The target is a DUF370 domain-containing protein from Bacillales: MFIHLGGEKIIRSSELIAIFDLSMGKSSKISKQYIAEAMKNKQIEIIGEEENKSLVLTQSKVYYSPISSMTLKKRAHQLLTN

The starting binder is an antibody Fv: VH: QVQLQQSGPGLVKPSGTLSLTCAVSGASVLGNAEPSWVRQSPGRGLEWIGGISSDGTTYYSPSLKSRVTMSVDQPKNQFSLHLTSVTAADTAVYYCARINLPQVYWGQGTLVTVSS VL: DIQLTQSPSSLSVSVGDRVTITCRASQAIDSLLAWYQQKPGKAPKLLLYAASALLSGVPSRFSGSGSGTDFTLTISSLQPEDFATYYCQHYDDIYFFGGGTKVEIK

Folding the sequences together gives this model.
Amino acid sequence: MFIHLGGEKIIRSSELIAIFDLSMGKSSKISKQYIAEAMKNKQIEIIGEEENKSLVLTQSKVYYSPISSMTLKKRAHQLLTN
Amino acid sequence: QVQLQQSGPGLVKPSGTLSLTCAVSGASVLGNAEPSWVRQSPGRGLEWIGGISSDGTTYYSPSLKSRVTMSVDQPKNQFSLHLTSVTAADTAVYYCARINLPQVYWGQGTLVTVSS
Amino acid sequence: DIQLTQSPSSLSVSVGDRVTITCRASQAIDSLLAWYQQKPGKAPKLLLYAASALLSGVPSRFSGSGSGTDFTLTISSLQPEDFATYYCQHYDDIYFFGGGTKVEIK
């Protein structure tokens, strides 16, 4: 089962840990610290040249995707129900 | 692709006002990244001047807060910097930027010299 | 205000050397620290985010560590394209840069 993150990037649904919304507004300091700890020793991949709408945490990498968190969550849910 | 194009005069008289504008293409000026200004001088290195969050709130460097104003022109998709009461210490290369770490987009830089 | 103190201010090194640059914050900033590379006449380029998260496309010889007040950027084996000035930056509502570390060829 695969989830398309935008551009040419796809991941296995089993690799997915969390999807965070990067929508407008400043994050709290606690949220920034939480995300920073989750990124520890991971590589960051920025998908495409468009502005990012979601952060996708996996076991090995962190992806910044131009696709909204709502859309990615729907894709993940649809794969589980199919 | 997001691109930033700076404009404004490169020479400002002492005690005058430094004014720069940054035109944004490929994204809305008030998108999911902060319009920002950064400057660089030989004696000080990189210095963040200020930024505008998506809700319009401005944040300024404490050392410059009393002299700096930033604004957005949404119809023109531009944002601007005004720094008042300039001295020779304000001579620097000024960069506009859109900052949403880890994404950062930079303008081309404008050398502004404060000299009579 | 948060002050970031980088050391050293400059390094004279050879290709192949291991380079270590430190950044110390005047108060705890958790892991909210980025590292930039800047070459003359160019805008800064982000290398690391969240103290240790390496951006895709940045060579694996670059690494970062630290949390709280003491942070390190390491280049495991310096390459010719790595001669540049490096800046640390704390990011929050207000941003602070370190003073920079110029890495020069010996």

The site includes a target loop carrying K26, a helical face from K29 to M39, a hydrophobic strand patch of I44, I46 and Y64, and a polar loop around E51 and N52. Binder residues are marked VH or VL and numbered sequentially along each chain; unmarked residues are the target's.

All structures and binding effects here are computed and would need confirming by experiment. Each variant is made from the parent, the best design so far, and its edits carry forward only if it is predicted to bind better.

## Variant 1

VL A50 rests against A36. Does VL A50F reduce affinity?

Yes, predicted affinity falls. No reliable pose emerges, but a phenyl ring may be too bulky this close to the helix.

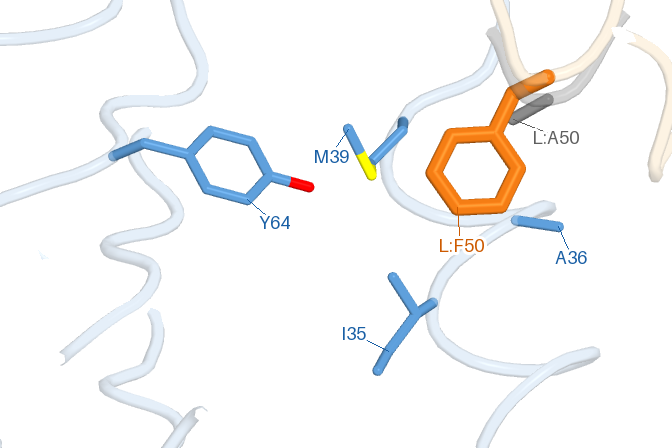
VL A50F near I35, A36, M39 and Y64, with the old side chain gray, the new one orange and target residues blue. Dashes in these pictures mark polar contacts in a single prediction; the text counts only contacts that most of the models share.

## Variant 2

VL S31 grazes A36, and VL D93 lies against K26. Does VL S31D with VL D93E raise, lower or preserve binding?

The pair preserves predicted binding. VL E93 adds a backbone hydrogen bond to K26, while VL D31 sits near the like-charged E37, so gain and cost may cancel.

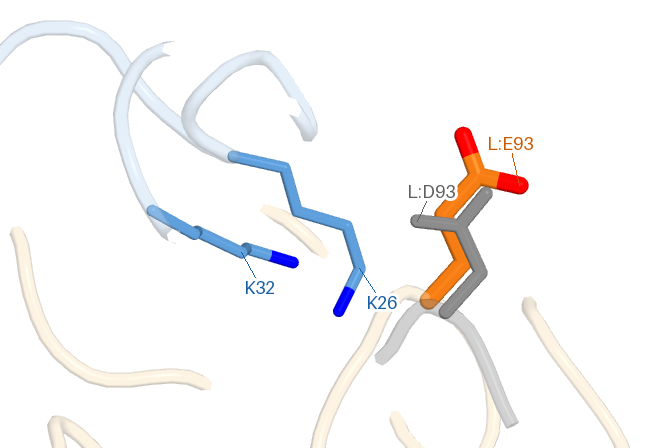
VL D93E beside K26 and K32.

## Variant 3

VL L54 makes backbone hydrogen bonds with K42 and I44, and VL D92 forms a salt bridge with K32. What verdict describes the predicted effect of VL L54Q with VL D92Y?

Decline. The binder cannot be placed with confidence. Losing the salt bridge is a plausible cause, though either edit could be responsible.

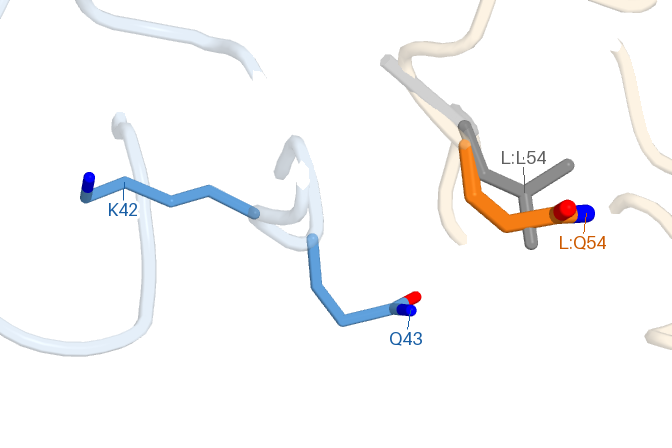
VL L54Q beside K42 and Q43.

## Variant 4

VH Y59 leans on K26. Does VH Y59R reduce affinity?

No, modelled affinity seems steady. Arginine finds no lasting contact, and the salt bridge from VH E34 to K26 disappears, suggesting that neither contact with this lysine is essential.

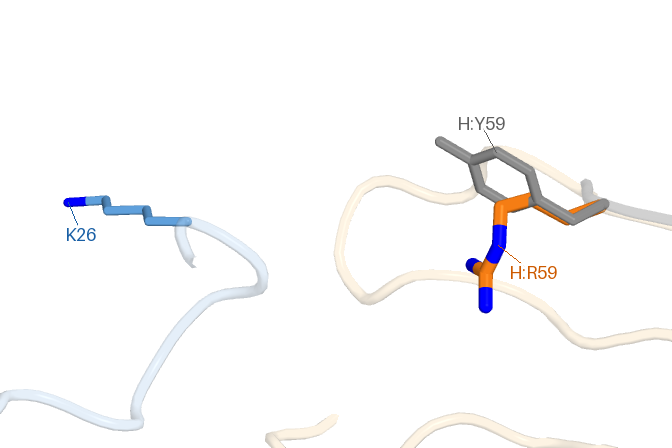
VH Y59R beside K26.

## Variant 5

VL D30 hydrogen-bonds to Q33, and VL D92 pairs with K32. Does VL D30L with VL D92N raise, lower or preserve binding?

Predicted binding drops sharply, and the pose is uncertain. Asparagine keeps aspartate's size but not its charge, which may matter opposite K32, although the leucine could also contribute.

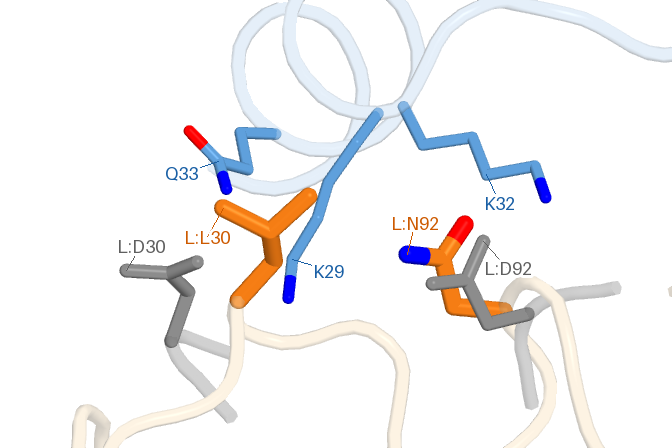
VL D30L and VL D92N laid onto the parent's pose, near K29, K32 and Q33.

## Variant 6

VL D30 bonds to Q33, and VL A53 nestles against M39 and I44. What effect is expected from VL D30R with VL A53G?

None. Arginine keeps the hydrogen bond and packing, probably because the neutral Q33 accepts partners of either charge. Glycine loosens contact with M39 and I44 at little apparent cost.

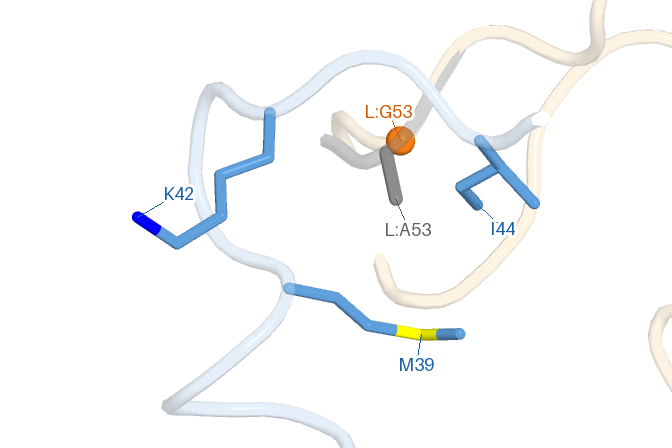
VL A53G near M39, K42 and I44.

## Variant 7

VH G31 brushes E51, while VH Q103 touches I46 and hydrogen-bonds to E50 and N52. Does VH G31M with VH Q103S reduce affinity?

No, computed affinity stays about level. Methionine only skims E51, and the short serine loses glutamine's hydrogen bonds, which therefore seem dispensable.

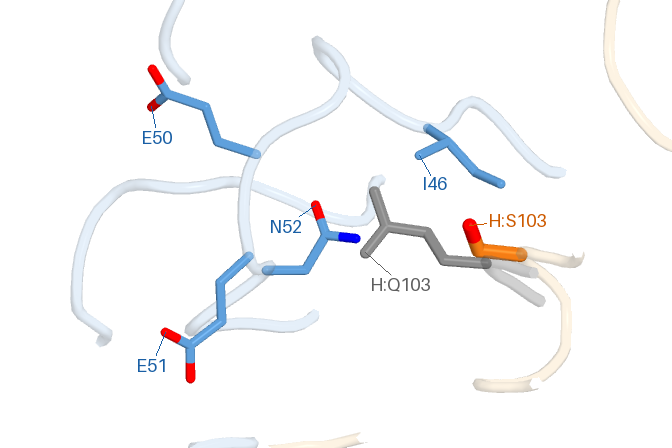
VH Q103S near I46, E50, E51 and N52.

## Variant 8

VH L101 has slight contact with Y64, as VL Y95 does with K26. Does VH L101I with VL Y95F raise, lower or preserve binding?

It lowers predicted binding greatly, leaving no dependable pose. The old contacts do not explain so large a loss from such conservative edits.

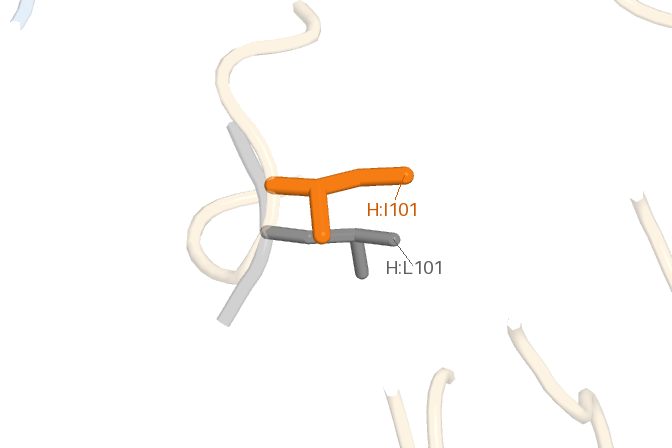
VH L101I, with no target residue close enough to draw.

## Variant 9

VL Y95 just reaches K26. Which word sums up the predicted change from VL Y95H?

None. Histidine has no stable target contact and VH E34 loses its bridge to K26, but VL Y49 gains packing and a hydrogen bond with Y64, perhaps compensating.

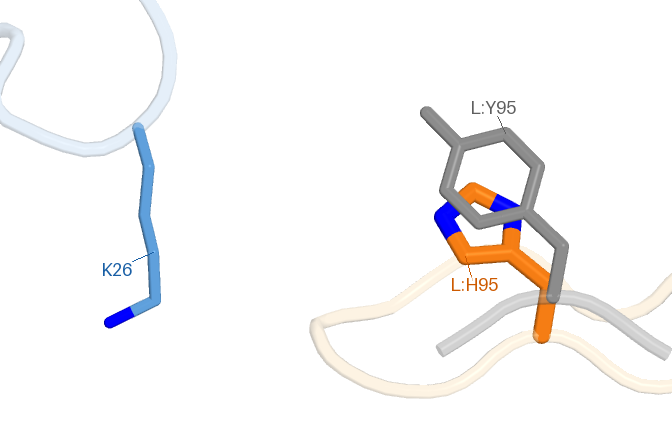
VL Y95H beside K26.

## Variant 10

VL D92 bridges to K32, and VL D93 touches K26. Does VL D92Y with VL D93Y reduce affinity?

Yes, predicted affinity falls steeply. The new contacts are unresolved, but swapping two acids for bulky neutral rings probably suits this lysine-rich surface poorly.

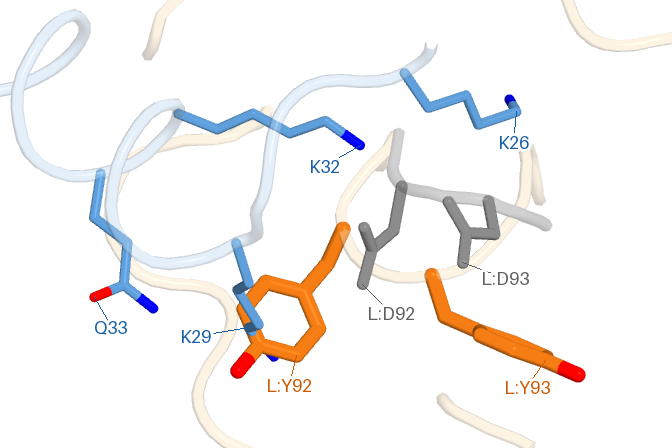
VL D92Y and VL D93Y laid onto the parent's pose, near K26, K29, K32 and Q33.

## Variant 11

VH G31 grazes E51, and VL A53 sits against M39 and I44. Does VH G31S with VL A53G raise, lower or preserve binding?

Modelled binding is preserved. Serine gains a hydrogen bond to E51, while glycine again gives up packing. The effects may be small or offsetting.

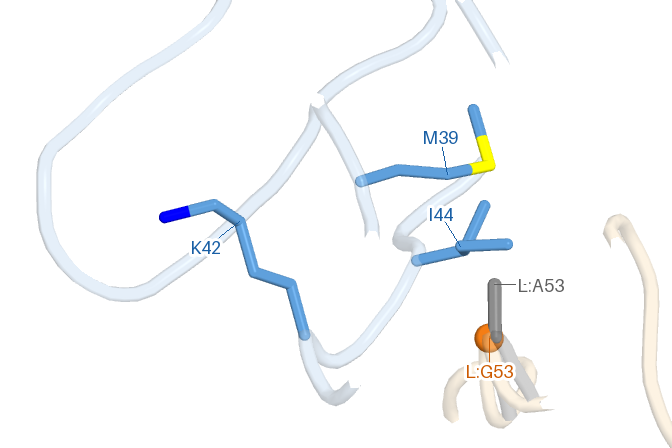
VL A53G beside M39, K42 and I44.

## Variant 12

VH G31 hardly meets E51. What is the computed effect of VH G31R?

None. The new arginine forms a salt bridge with E51 as VH R98 loses its own, so one charge pair apparently just replaces another.

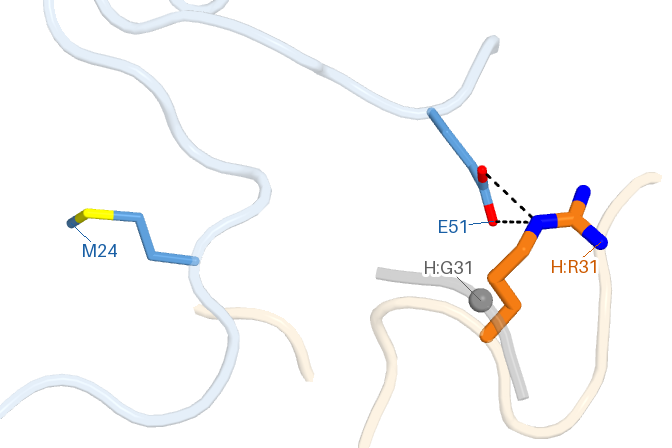
VH G31R near M24 and E51.

## Variant 13

VH Y59 rests on K26. Does VH Y59L reduce affinity?

No, predicted affinity holds. Leucine, like arginine earlier, makes no persistent contact, so the aromatic ring seems to contribute little.

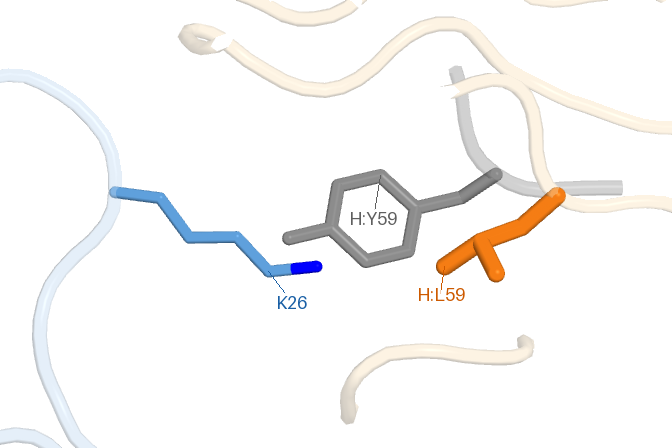
VH Y59L beside K26.

## Variant 14

VH Q103 hydrogen-bonds to E50 and N52, and VL L54 pairs with the backbone of K42 and I44. Does VH Q103N with VL L54I raise, lower or preserve binding?

It raises predicted binding, and this variant becomes the parent. Asparagine only brushes I46 and N52, and isoleucine keeps the backbone bond to I44. VL Y49 gains packing and a hydrogen bond with Y64, but it did so in variant 9 without net benefit, so the cause is unclear.

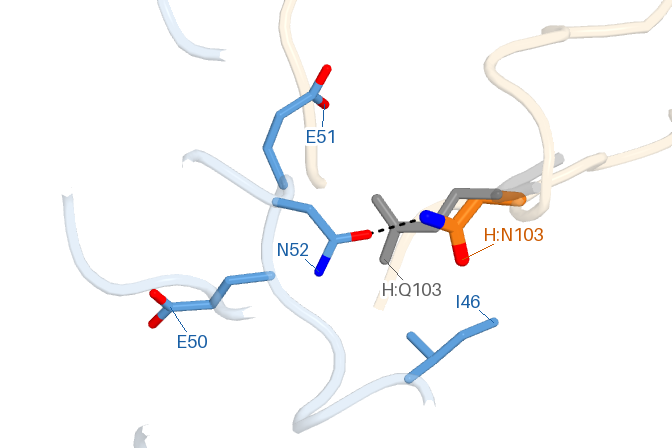
VH Q103N near I46, E50, E51 and N52.

## Variant 15

VH L101 lightly touches Y64. What verdict describes the predicted effect of VH L101P?

Improvement, so the edit is kept. Proline itself only grazes N52 and Y64. Elsewhere, VL S52 gains a hydrogen bond to N41, VL I54 meets Q43 and VL L55 meets I44, while VL Y49 releases I44 and Y64. Proline may stiffen CDR-H3 in a shape that seats CDR-L2 better.

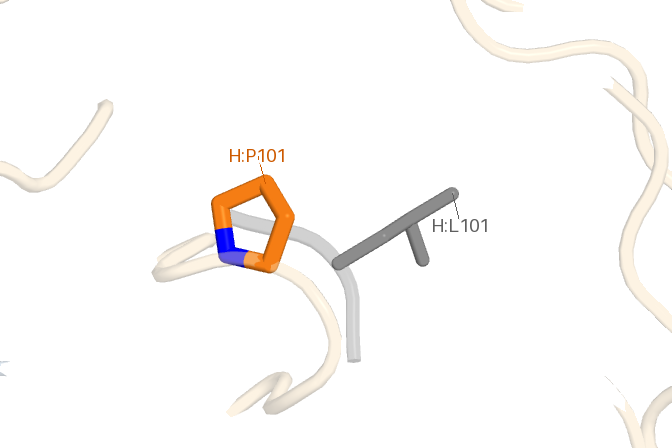
VH L101P, with no target residue near enough to show.

## Variant 16

In this parent, VH E34 forms a salt bridge with K26, and VL D92 does so with K29 and K32. Does VH E34R with VL D92R reduce affinity?

Yes, computed affinity drops greatly, and no trustworthy pose remains. Both edits put positive charge opposite lysines, making repulsion the likely cause, though their shares cannot be separated.

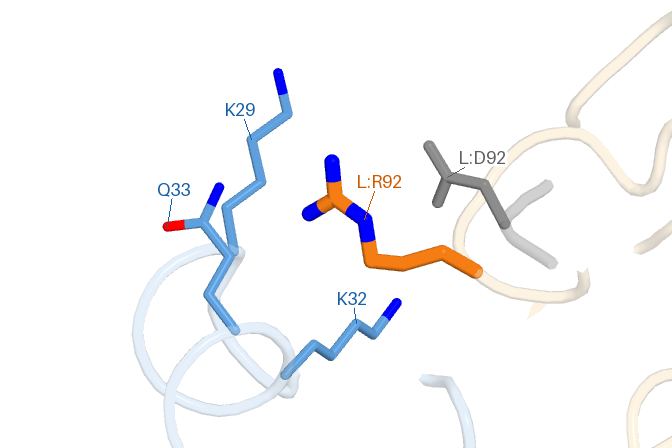
VL D92R near K29, K32 and Q33.

## Variant 17

VH P35 has no regular target contact, and VL D30 bonds to Q33. Does VH P35A with VL D30G raise, lower or preserve binding?

It raises modelled binding, and both edits carry forward. Alanine makes no steady contact and glycine merely skims E37, but VL S31 gains a hydrogen bond to K40, and the VH P101 backbone gains one to N52. Either edit may give its loop freedom to settle.

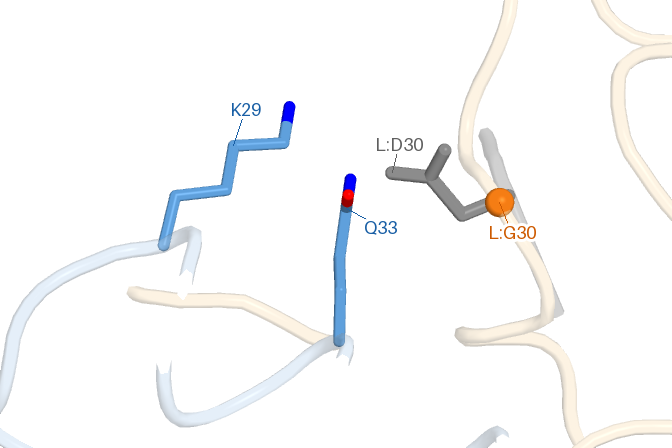
VL D30G near K29 and Q33.

## Variant 18

VH S54 now lacks a stable contact, and VL L55 lies against I44. What is expected from VH S54T with VL L55Y?

Improvement, and both edits stay. Threonine brushes S23, M24 and G25, and tyrosine packs against I46. VH V2, VH R98 and VH Y105 close around E51, while VL S31 lets go of K40. The ring may cover the hydrophobic strand better, but neither edit is tested alone.

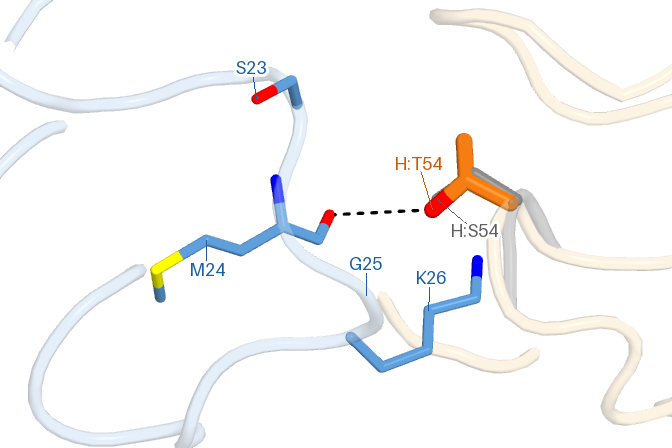
VH S54T near S23, M24, G25 and K26.

## The resulting design

Variant 18 is the best overall, with a confidently modelled interface and far better predicted binding than the start. It carries VH P35A, VH S54T, VH L101P, VH Q103N, VL D30G, VL L54I and VL L55Y: VH: QVQLQQSGPGLVKPSGTLSLTCAVSGASVLGNAEASWVRQSPGRGLEWIGGISTDGTTYYSPSLKSRVTMSVDQPKNQFSLHLTSVTAADTAVYYCARINPPNVYWGQGTLVTVSS VL: DIQLTQSPSSLSVSVGDRVTITCRASQAIGSLLAWYQQKPGKAPKLLLYAASAIYSGVPSRFSGSGSGTDFTLTISSLQPEDFATYYCQHYDDIYFFGGGTKVEIK

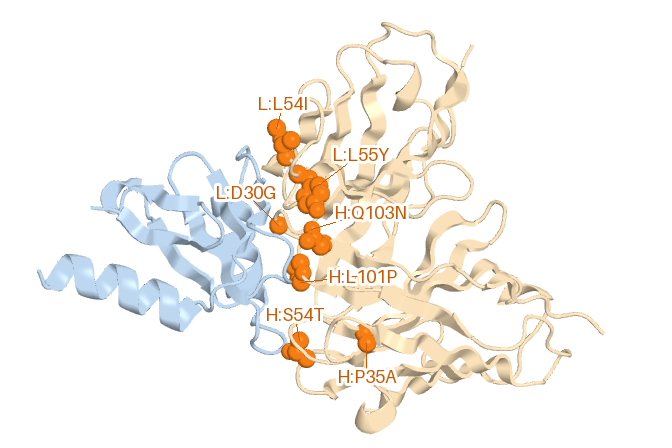
The final complex, with the target pale blue, the binder pale orange and changed side chains as orange spheres.

The predictions favor acids facing the target's lysines, especially VL D92 opposite K29 and K32. Every variant replacing it fares worse, though always alongside a second edit. On the hydrophobic patch they favor a small VL A50 against A36 and M39, backbone pairing from VL I54 and VL S56 to I44, and the rings of VL Y55 and VH P102 on I46. At the polar loop, VH R98 supplies a positive charge for E51 and VH N100 an amide for N52.

Loop shape also seems to matter, with proline favored at VH 101 despite little direct contact. The substitutions tried at VH 31 and VH 59 bring no clear change. The predictions argue against bulk at VL 50, against removing or reversing the charge at VL 92, and against combining VH L101I with VL Y95F.